# Single-residue swaps in a nanobody designed against a bacterial DUF86 domain-containing protein

Target, a bacterial DUF86 domain-containing protein: MPDLEIIEKRIASFIEDLQNLKKYQNVTAEDIKKDKDILWILERGIYLLIQNLLDMLAHIVSADFNEKWDSYSDINEILVKHSMITEEDKMVLNQMAGFRNRLSHEYLSLDTNVLINIINNRLTDFSKFLLIIKNYCNL

Starting nanobody, numbered sequentially: QWQLVESGGGLVQAGGSLRLSCTASGFTFRLYDMGWYRQTAGNEREWVAFISSTGSTNYADSVKGRFTISRDNAKNTVYLQMNSLKPEDTAVYYCAAFDIKRVKTSWGQGTPVTVSS

Backbone model:
Amino acid sequence: MPDLEIIEKRIASFIEDLQNLKKYQNVTAEDIKKDKDILWILERGIYLLIQNLLDMLAHIVSADFNEKWDSYSDINEILVKHSMITEEDKMVLNQMAGFRNRLSHEYLSLDTNVLINIINNRLTDFSKFLLIIKNYCNL
Amino acid sequence: QWQLVESGGGLVQAGGSLRLSCTASGFTFRLYDMGWYRQTAGNEREWVAFISSTGSTNYADSVKGRFTISRDNAKNTVYLQMNSLKPEDTAVYYCAAFDIKRVKTSWGQGTPVTVSS
């Protein structure tokens, strides 16, 4: 059984961060050129959302499924095995894990068009996974 | 290496229609989000339409209701059906593939569209 107090605190932080990122929907490459601070906000905000999401899922796997894992890819496989997510959902989570991994390497030049695409077109994925977690935990 | 080749551009009268195609190679097409952008001289590329690897779509406000993005994973092709074209739709149209894992966008060479009044 997952620690619901920990999950609830993480959900609250996740919702706040997601709402803060939604303020930047319709961001353009021009906006980022004019104000590089926007880039930092979006990169950090997305990083925190992904990290928080993956950590909540890892906690559920460890608490309820009693399976060992070495990577987030393992966690996502276990979540499919236990029918908590679909194969399609697993693909999305693996993309998120890869994106988070790239954000950790600040010496690399990141393509801001991918970042803009996520902000403008993929934030609903975070809302979807939040609902999956809330439903699983009866919250 | 990733390659994107656009086709279907040309000259069309206002109110007319065009269908753009973008054929992809060098990657597993069905796994990646695709988009269409357009660019006029002296300006940044403007996002037009998006389609996720799973088929979810989104459009810029300026084209909603007139343009439709679709994909055919068997043909490694993404399409942009452009109806009710206006002179302001005149631009070079670019296909984009988004690699979220690597945080990289791949672009085609572009296909010009001219809408005459």
């Amino acid at each position: 059984m997952p620690d619901l107090e920990i999950i609830e605190k993480r959900i609250a932080s996740f919702i706040e961060d997601l709402q803060n990122l939604k303020k930047y929907q319709n961001v353009t490459a021009e906006d980022i050129k004019k104000d590089k601070d926007i880039l930092w906000i979006l990169e950090r905000g997305i990083y925190l959302l992904i990290q928080n999401l993956l950590d909540m899922l890892a906690h559920i796997v460890s608490a309820d499924f009693n399976e060992k894992w070495d990577s987030y890819s393992d966690i996502n496989e276990i979540l499919v095995k236990h029918s908590m997510i679909t194969e399609e959902d697993k693909m999305v989570l693996n993309q998120m894990a890869g994106f988070r991994n790239r954000l950790s390497h600040e010496y690399l030049s990141l393509d801001t068009n991918v970042l803009i695409n996520i902000i403008n077109n993929r934030l609903t994925d975070f809302s979807k996974f939040l609902l999956i977690i809330k439903n699983y935990c009866n919250l | 290496q990733w390659q994107l080749v656009e086709s279907g551009g040309g000259l069309v009268q206002a109110g007319g229609s065009l269908r753009l195609s973008c054929t992809a190679s060098g990657f597993t097409f069905r796994l990646y989000d695709m988009g269409w952008y357009r660019q006029t001289a002296g300006n940044e590329r403007e996002w037009v339409a998006f389609i996720s690897s799973t088929g979810s779509t989104n459009y810029a406000d300026s084209v909603k209701g007139r343009f439709t993005i679709s994909r055919d994973n068997a043909k490694n092709t993404v399409y942009l059906q452009m109806n009710s074209l206006k002179p302001e739709d005149t631009a070079v149209y670019y296909c984009a593939a988004f690699d979220i894992k690597r945080v990289k966008t791949s672009w085609g060479q572009g296909t010009p569209v001219t809408v005459s009044s």

All structures and binding effects described here were predicted by computation, and none was measured.

## 1. F98I

The CDR3 swap F98I was predicted to be advantageous, and it replaced the starting design as the reference, the best design so far. Phenylalanine had rested against target N117, whereas isoleucine met both N117 and V114. A compact, branched side chain probably fitted this helical surface better than a flat ring.

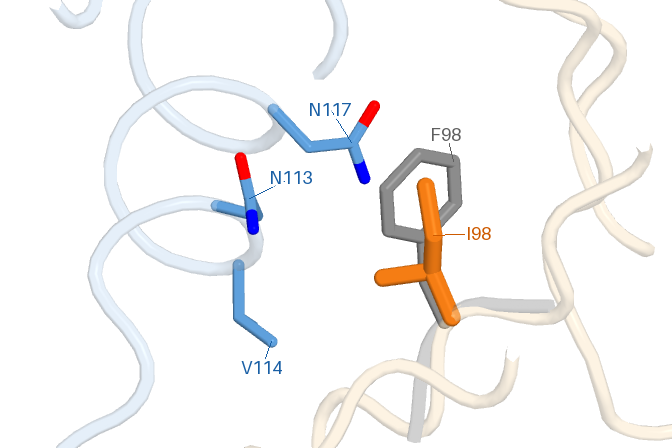
F98I, with the old side chain in gray, the new one in orange, and target N113, V114 and N117 in blue. Here and below, any dashes link polar atoms that lie close in one sampled model; only those that persist from model to model count as bonds in the text.

## 2. S52A

S52A, in CDR2, was predicted to be harmless but brought no gain, so the reference was unchanged. Serine and alanine both only grazed target R122, suggesting that the hydroxyl contributed little in this design.

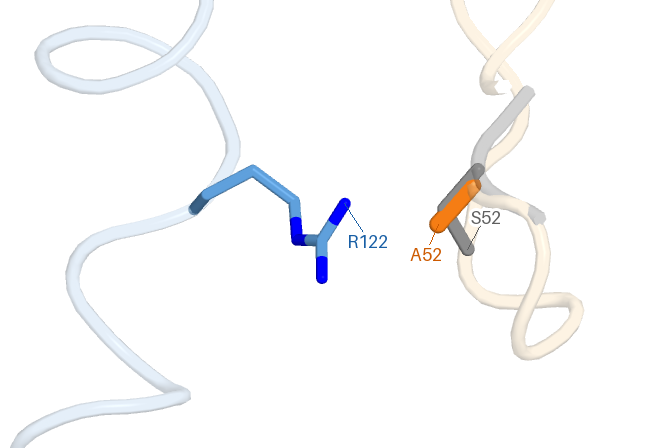
S52A beside target R122.

## 3. I100Y

The CDR3 variant I100Y ranked lower than the reference and was dropped. Isoleucine had nestled among target Q95, F99, V114 and R122. Tyrosine kept V114 and R122, reached I118 and hydrogen-bonded to N117 and R122, but left Q95 and F99.

Elsewhere, binder E44 and N58 gained contacts, while binder L31 and D33 lost hydrogen bonds to target Q95 and N117, respectively. The new polar interactions apparently did not compensate for the disturbed fit.

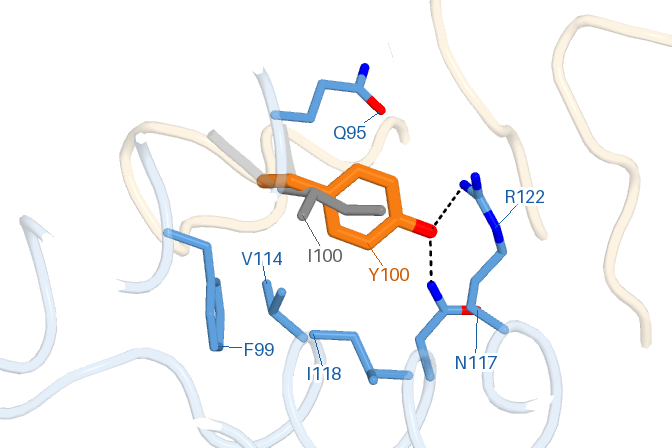
I100Y among target Q95, F99, V114, N117, I118 and R122.

## 4. I100L

I100L was predicted to be severely damaging and was not kept. Leucine retained target Q95 and reached I118, but lost F99, V114 and R122. Since the two isomers are similarly hydrophobic, the position of the branch probably mattered.

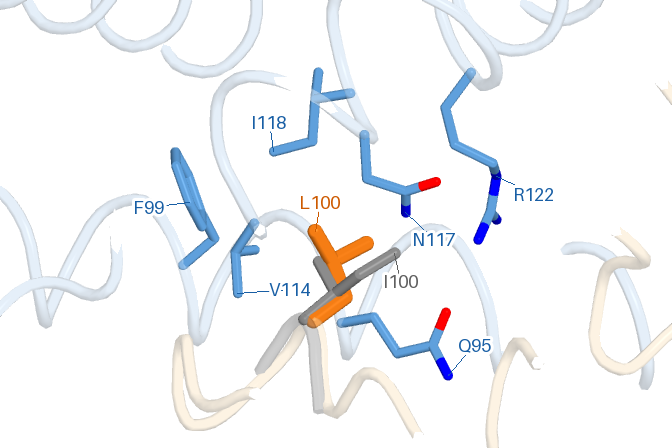
I100L with target Q95, F99, V114, N117, I118 and R122.

## 5. I98Y

I98Y was expected to reduce affinity, and isoleucine stayed. Tyrosine touched the same target residues, V114 and N117. Binder D33 gained contact with target R122, and binder V103 formed a backbone hydrogen bond with target D111, but the bond from the binder's L31 backbone to target Q95 disappeared. As in step 1, a ring seemed to suit this site less well.

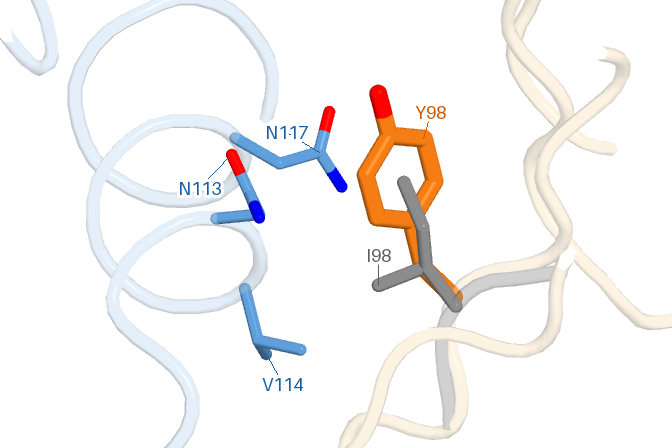
I98Y facing target N113, V114 and N117.

## 6. K104Y

With K104Y in CDR3, the design ranked far lower and was set aside. Both side chains made only glancing contact with target D111 and V114, so the contacts did not explain the drop.

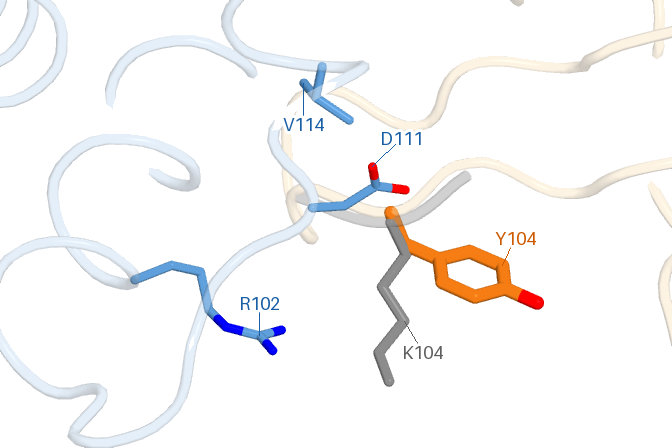
K104Y near target R102, D111 and V114.

## 7. T105G

T105G, also in CDR3, was predicted to be very harmful and was discarded. Threonine had hydrogen-bonded to target D111 through both its backbone and its side chain. The variant could not be placed reliably on the target, leaving its contacts unknown. Removing the hydroxyl and loosening the backbone may have undone an anchor for the loop.

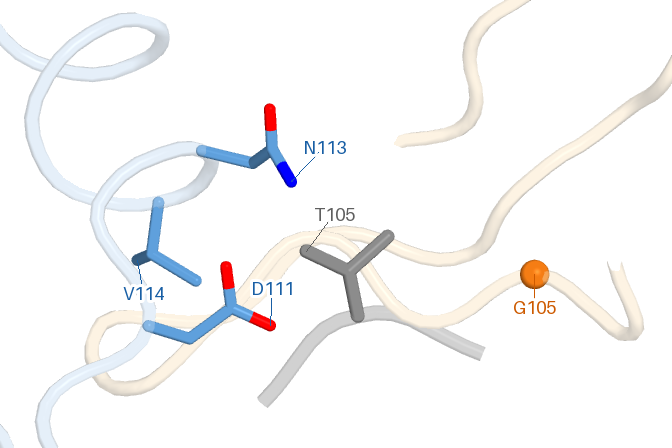
T105G superimposed on the reference pose, with target D111, N113 and V114.

## 8. I98S

I98S ranked far lower than the reference, which was retained. No dependable binding arrangement emerged for this variant. Small, polar serine presumably could not replace the nonpolar surface that isoleucine presented to target V114 and N117.

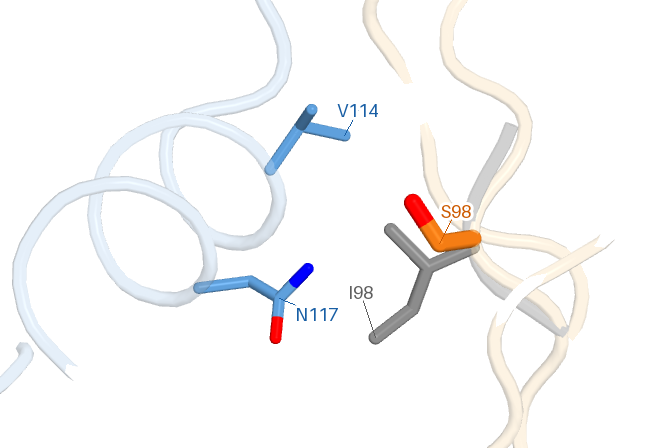
I98S overlaid on the reference pose, with target V114 and N117.

## 9. T105K

The swap T105K was expected to reduce affinity sharply and was not carried forward. The modelled complex was too uncertain to assign contacts. Although lysine could in principle pair with the acidic target D111, this result and step 7 suggested that the site preferred threonine's short-range hydrogen bonding.

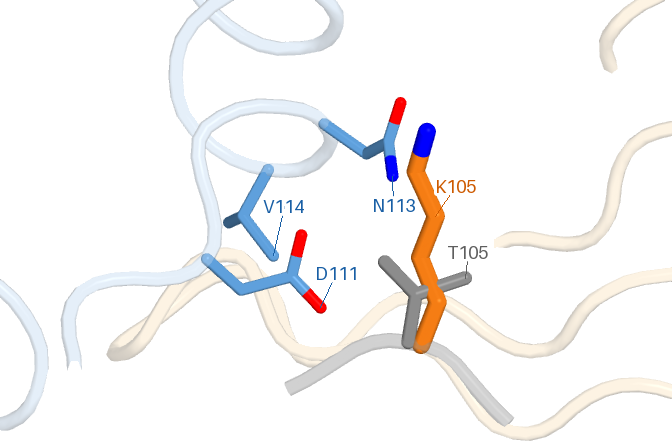
T105K placed on the reference pose, with target D111, N113 and V114.

## 10. K101Q

K101Q, in CDR3, was predicted to be helpful, making F98I/K101Q the reference. Glutamine lay against target Q95, just as lysine had. The new contacts arose elsewhere, as binder Y37 and T105 each hydrogen-bonded to target N113. The benefit may therefore have been indirect, with the neutral side chain letting the loop settle differently.

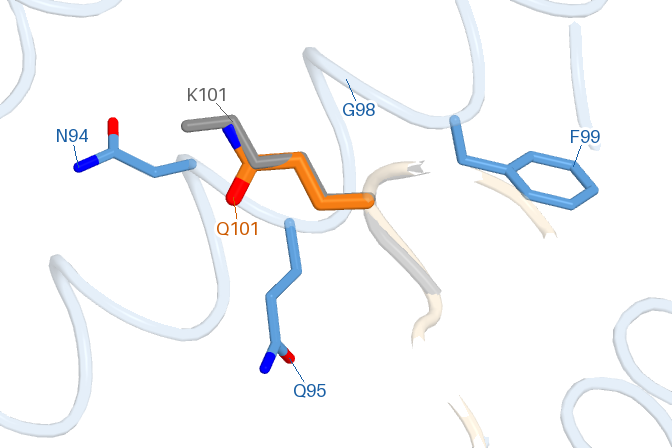
K101Q alongside target N94, Q95, G98 and F99.

## 11. F50L

The CDR2 swap F50L ranked higher, and F50L/F98I/K101Q became the reference. Phenylalanine had contacted target N117 and N121, and leucine kept only N121. However, binder framework residue W47 now leaned against target I116 and N120 and hydrogen-bonded to the backbone of target V27.

The smaller side chain plausibly made room for this tryptophan to engage. That gain appeared to outweigh the loss of hydrogen bonds from binder Y37 and T105 to target N113, and from binder N58 to target N121.

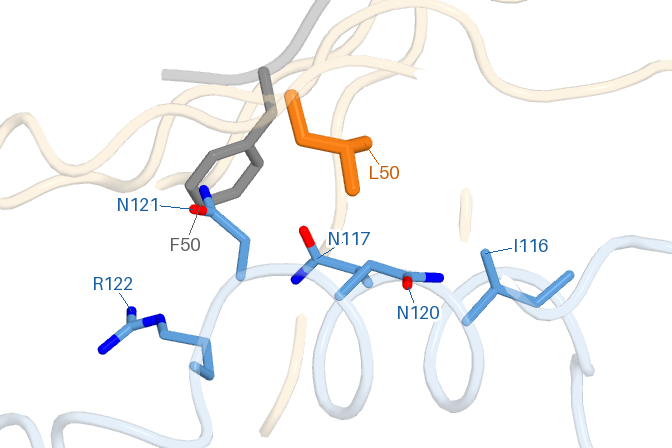
F50L with target I116, N117, N120, N121 and R122.

## 12. I98Y

Repeated on the updated reference, I98Y was predicted to be damaging and was again dropped. Tyrosine kept target N117 but exchanged V114 for N113, and the nanobody moved on the target. Binder T28 gained contact with target M91, and binder R30 and L31 with target E88. Meanwhile, the salt bridge between binder D33 and target R122 broke. The ring seemed to be accommodated only by displacing other parts of the interface.

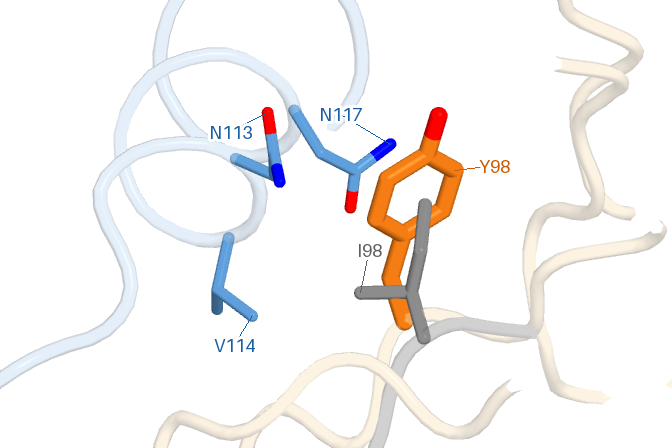
I98Y beside target N113, V114 and N117.

## 13. I100M

For I100M, the expected effect was reduced affinity, so the reference stood. In this background, isoleucine contacted target Q95, F99 and R122, whereas methionine contacted M96, F99 and I118. Binder S52 also lost its contact with target R122, and binder S56 its hydrogen bonds to target N121. The longer, flexible chain may have found other nonpolar partners at the expense of the CDR2 fit.

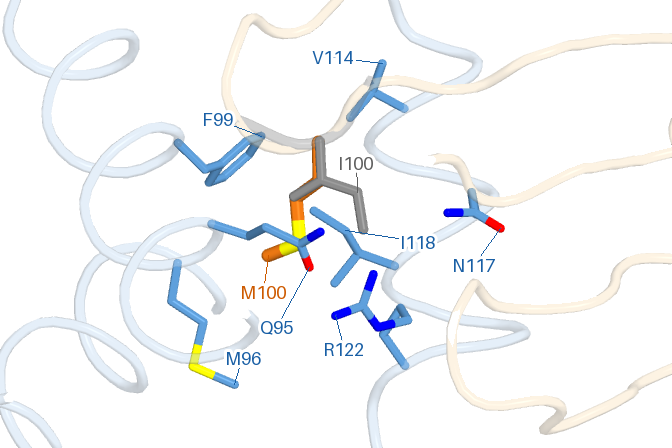
I100M amid target Q95, M96, F99, V114, N117, I118 and R122.

## 14. I98L

I98L ranked far lower and was not adopted. Leucine still met target V114 and N117, so its own contacts did not account for the result. Binder N58 regained its hydrogen bond to target N121, but binder W47 lost its hold on target V27, I116 and N120. A small change of shape may thus have propagated to the framework.

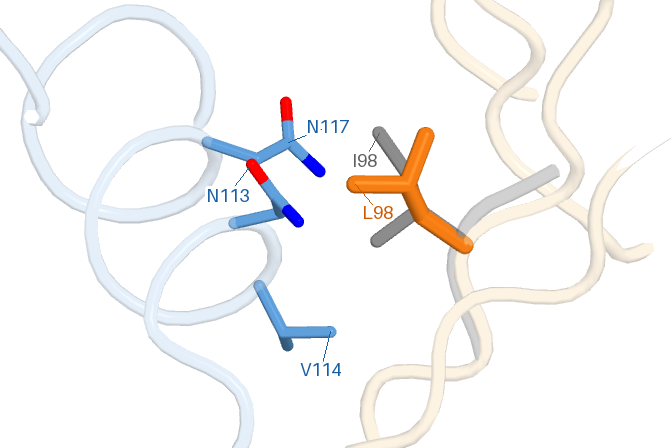
I98L against target N113, V114 and N117.

## 15. T57N

T57N, in CDR2, was predicted to be tolerated, ranking about level with the reference without replacing it. Threonine had scarcely reached target N121. Asparagine hydrogen-bonded to that residue through its own backbone, and binder S56 gained a bond to the N121 backbone. These bonds may have done little more than replace bonds to water.

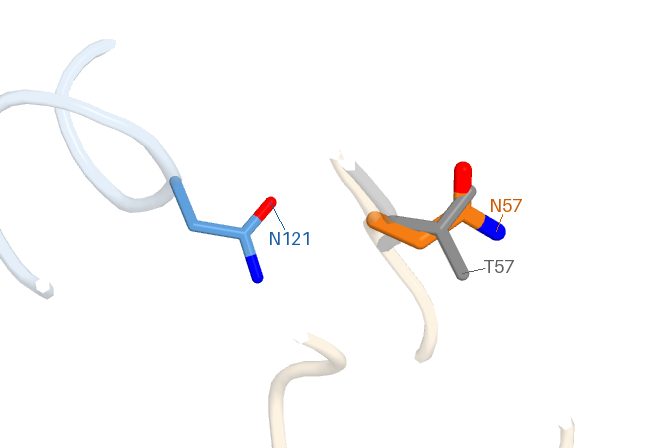
T57N next to target N121.

## Final design and the target's preferences

The best design was F50L/F98I/K101Q, which ranked far higher than the starting nanobody and had a confidently predicted interface.

Final sequence: QWQLVESGGGLVQAGGSLRLSCTASGFTFRLYDMGWYRQTAGNEREWVALISSTGSTNYADSVKGRFTISRDNAKNTVYLQMNSLKPEDTAVYYCAAIDIQRVKTSWGQGTPVTVSS

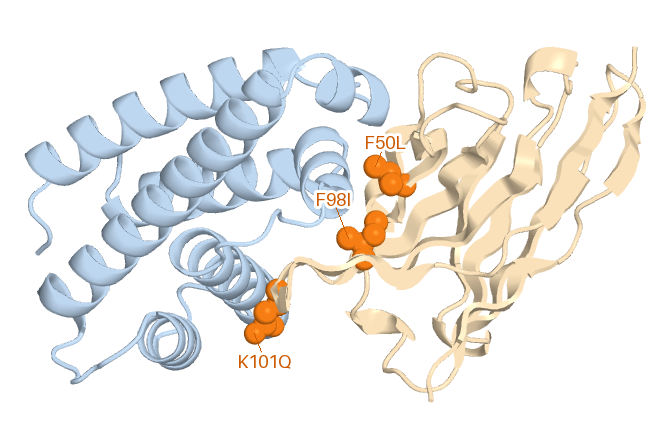
The final complex, with the target in pale blue, the binder in pale orange and the side chains that differ from the start as orange spheres.

The predictions favored β-branched hydrophobic side chains in CDR3, with binder I98 against target V114 and N117, and binder I100 against target Q95, F99 and R122. They also favored threonine at binder position 105 for hydrogen bonding to target D111, glutamine over lysine at 101, and leucine over phenylalanine at 50, with framework W47 engaged. Binder D33 formed a salt bridge with target R122, and binder V103 sat among target F99, R102, L110 and V114, although neither position was varied.

The predictions disfavored aromatic rings and even leucine at binder positions 98 and 100, along with serine at 98, methionine at 100, tyrosine at 104, and glycine or lysine at 105. Added hydrogen bonds did not reliably raise a design's rank. This target appeared to reward side chains whose shape fitted locally while leaving the rest of the interface well seated.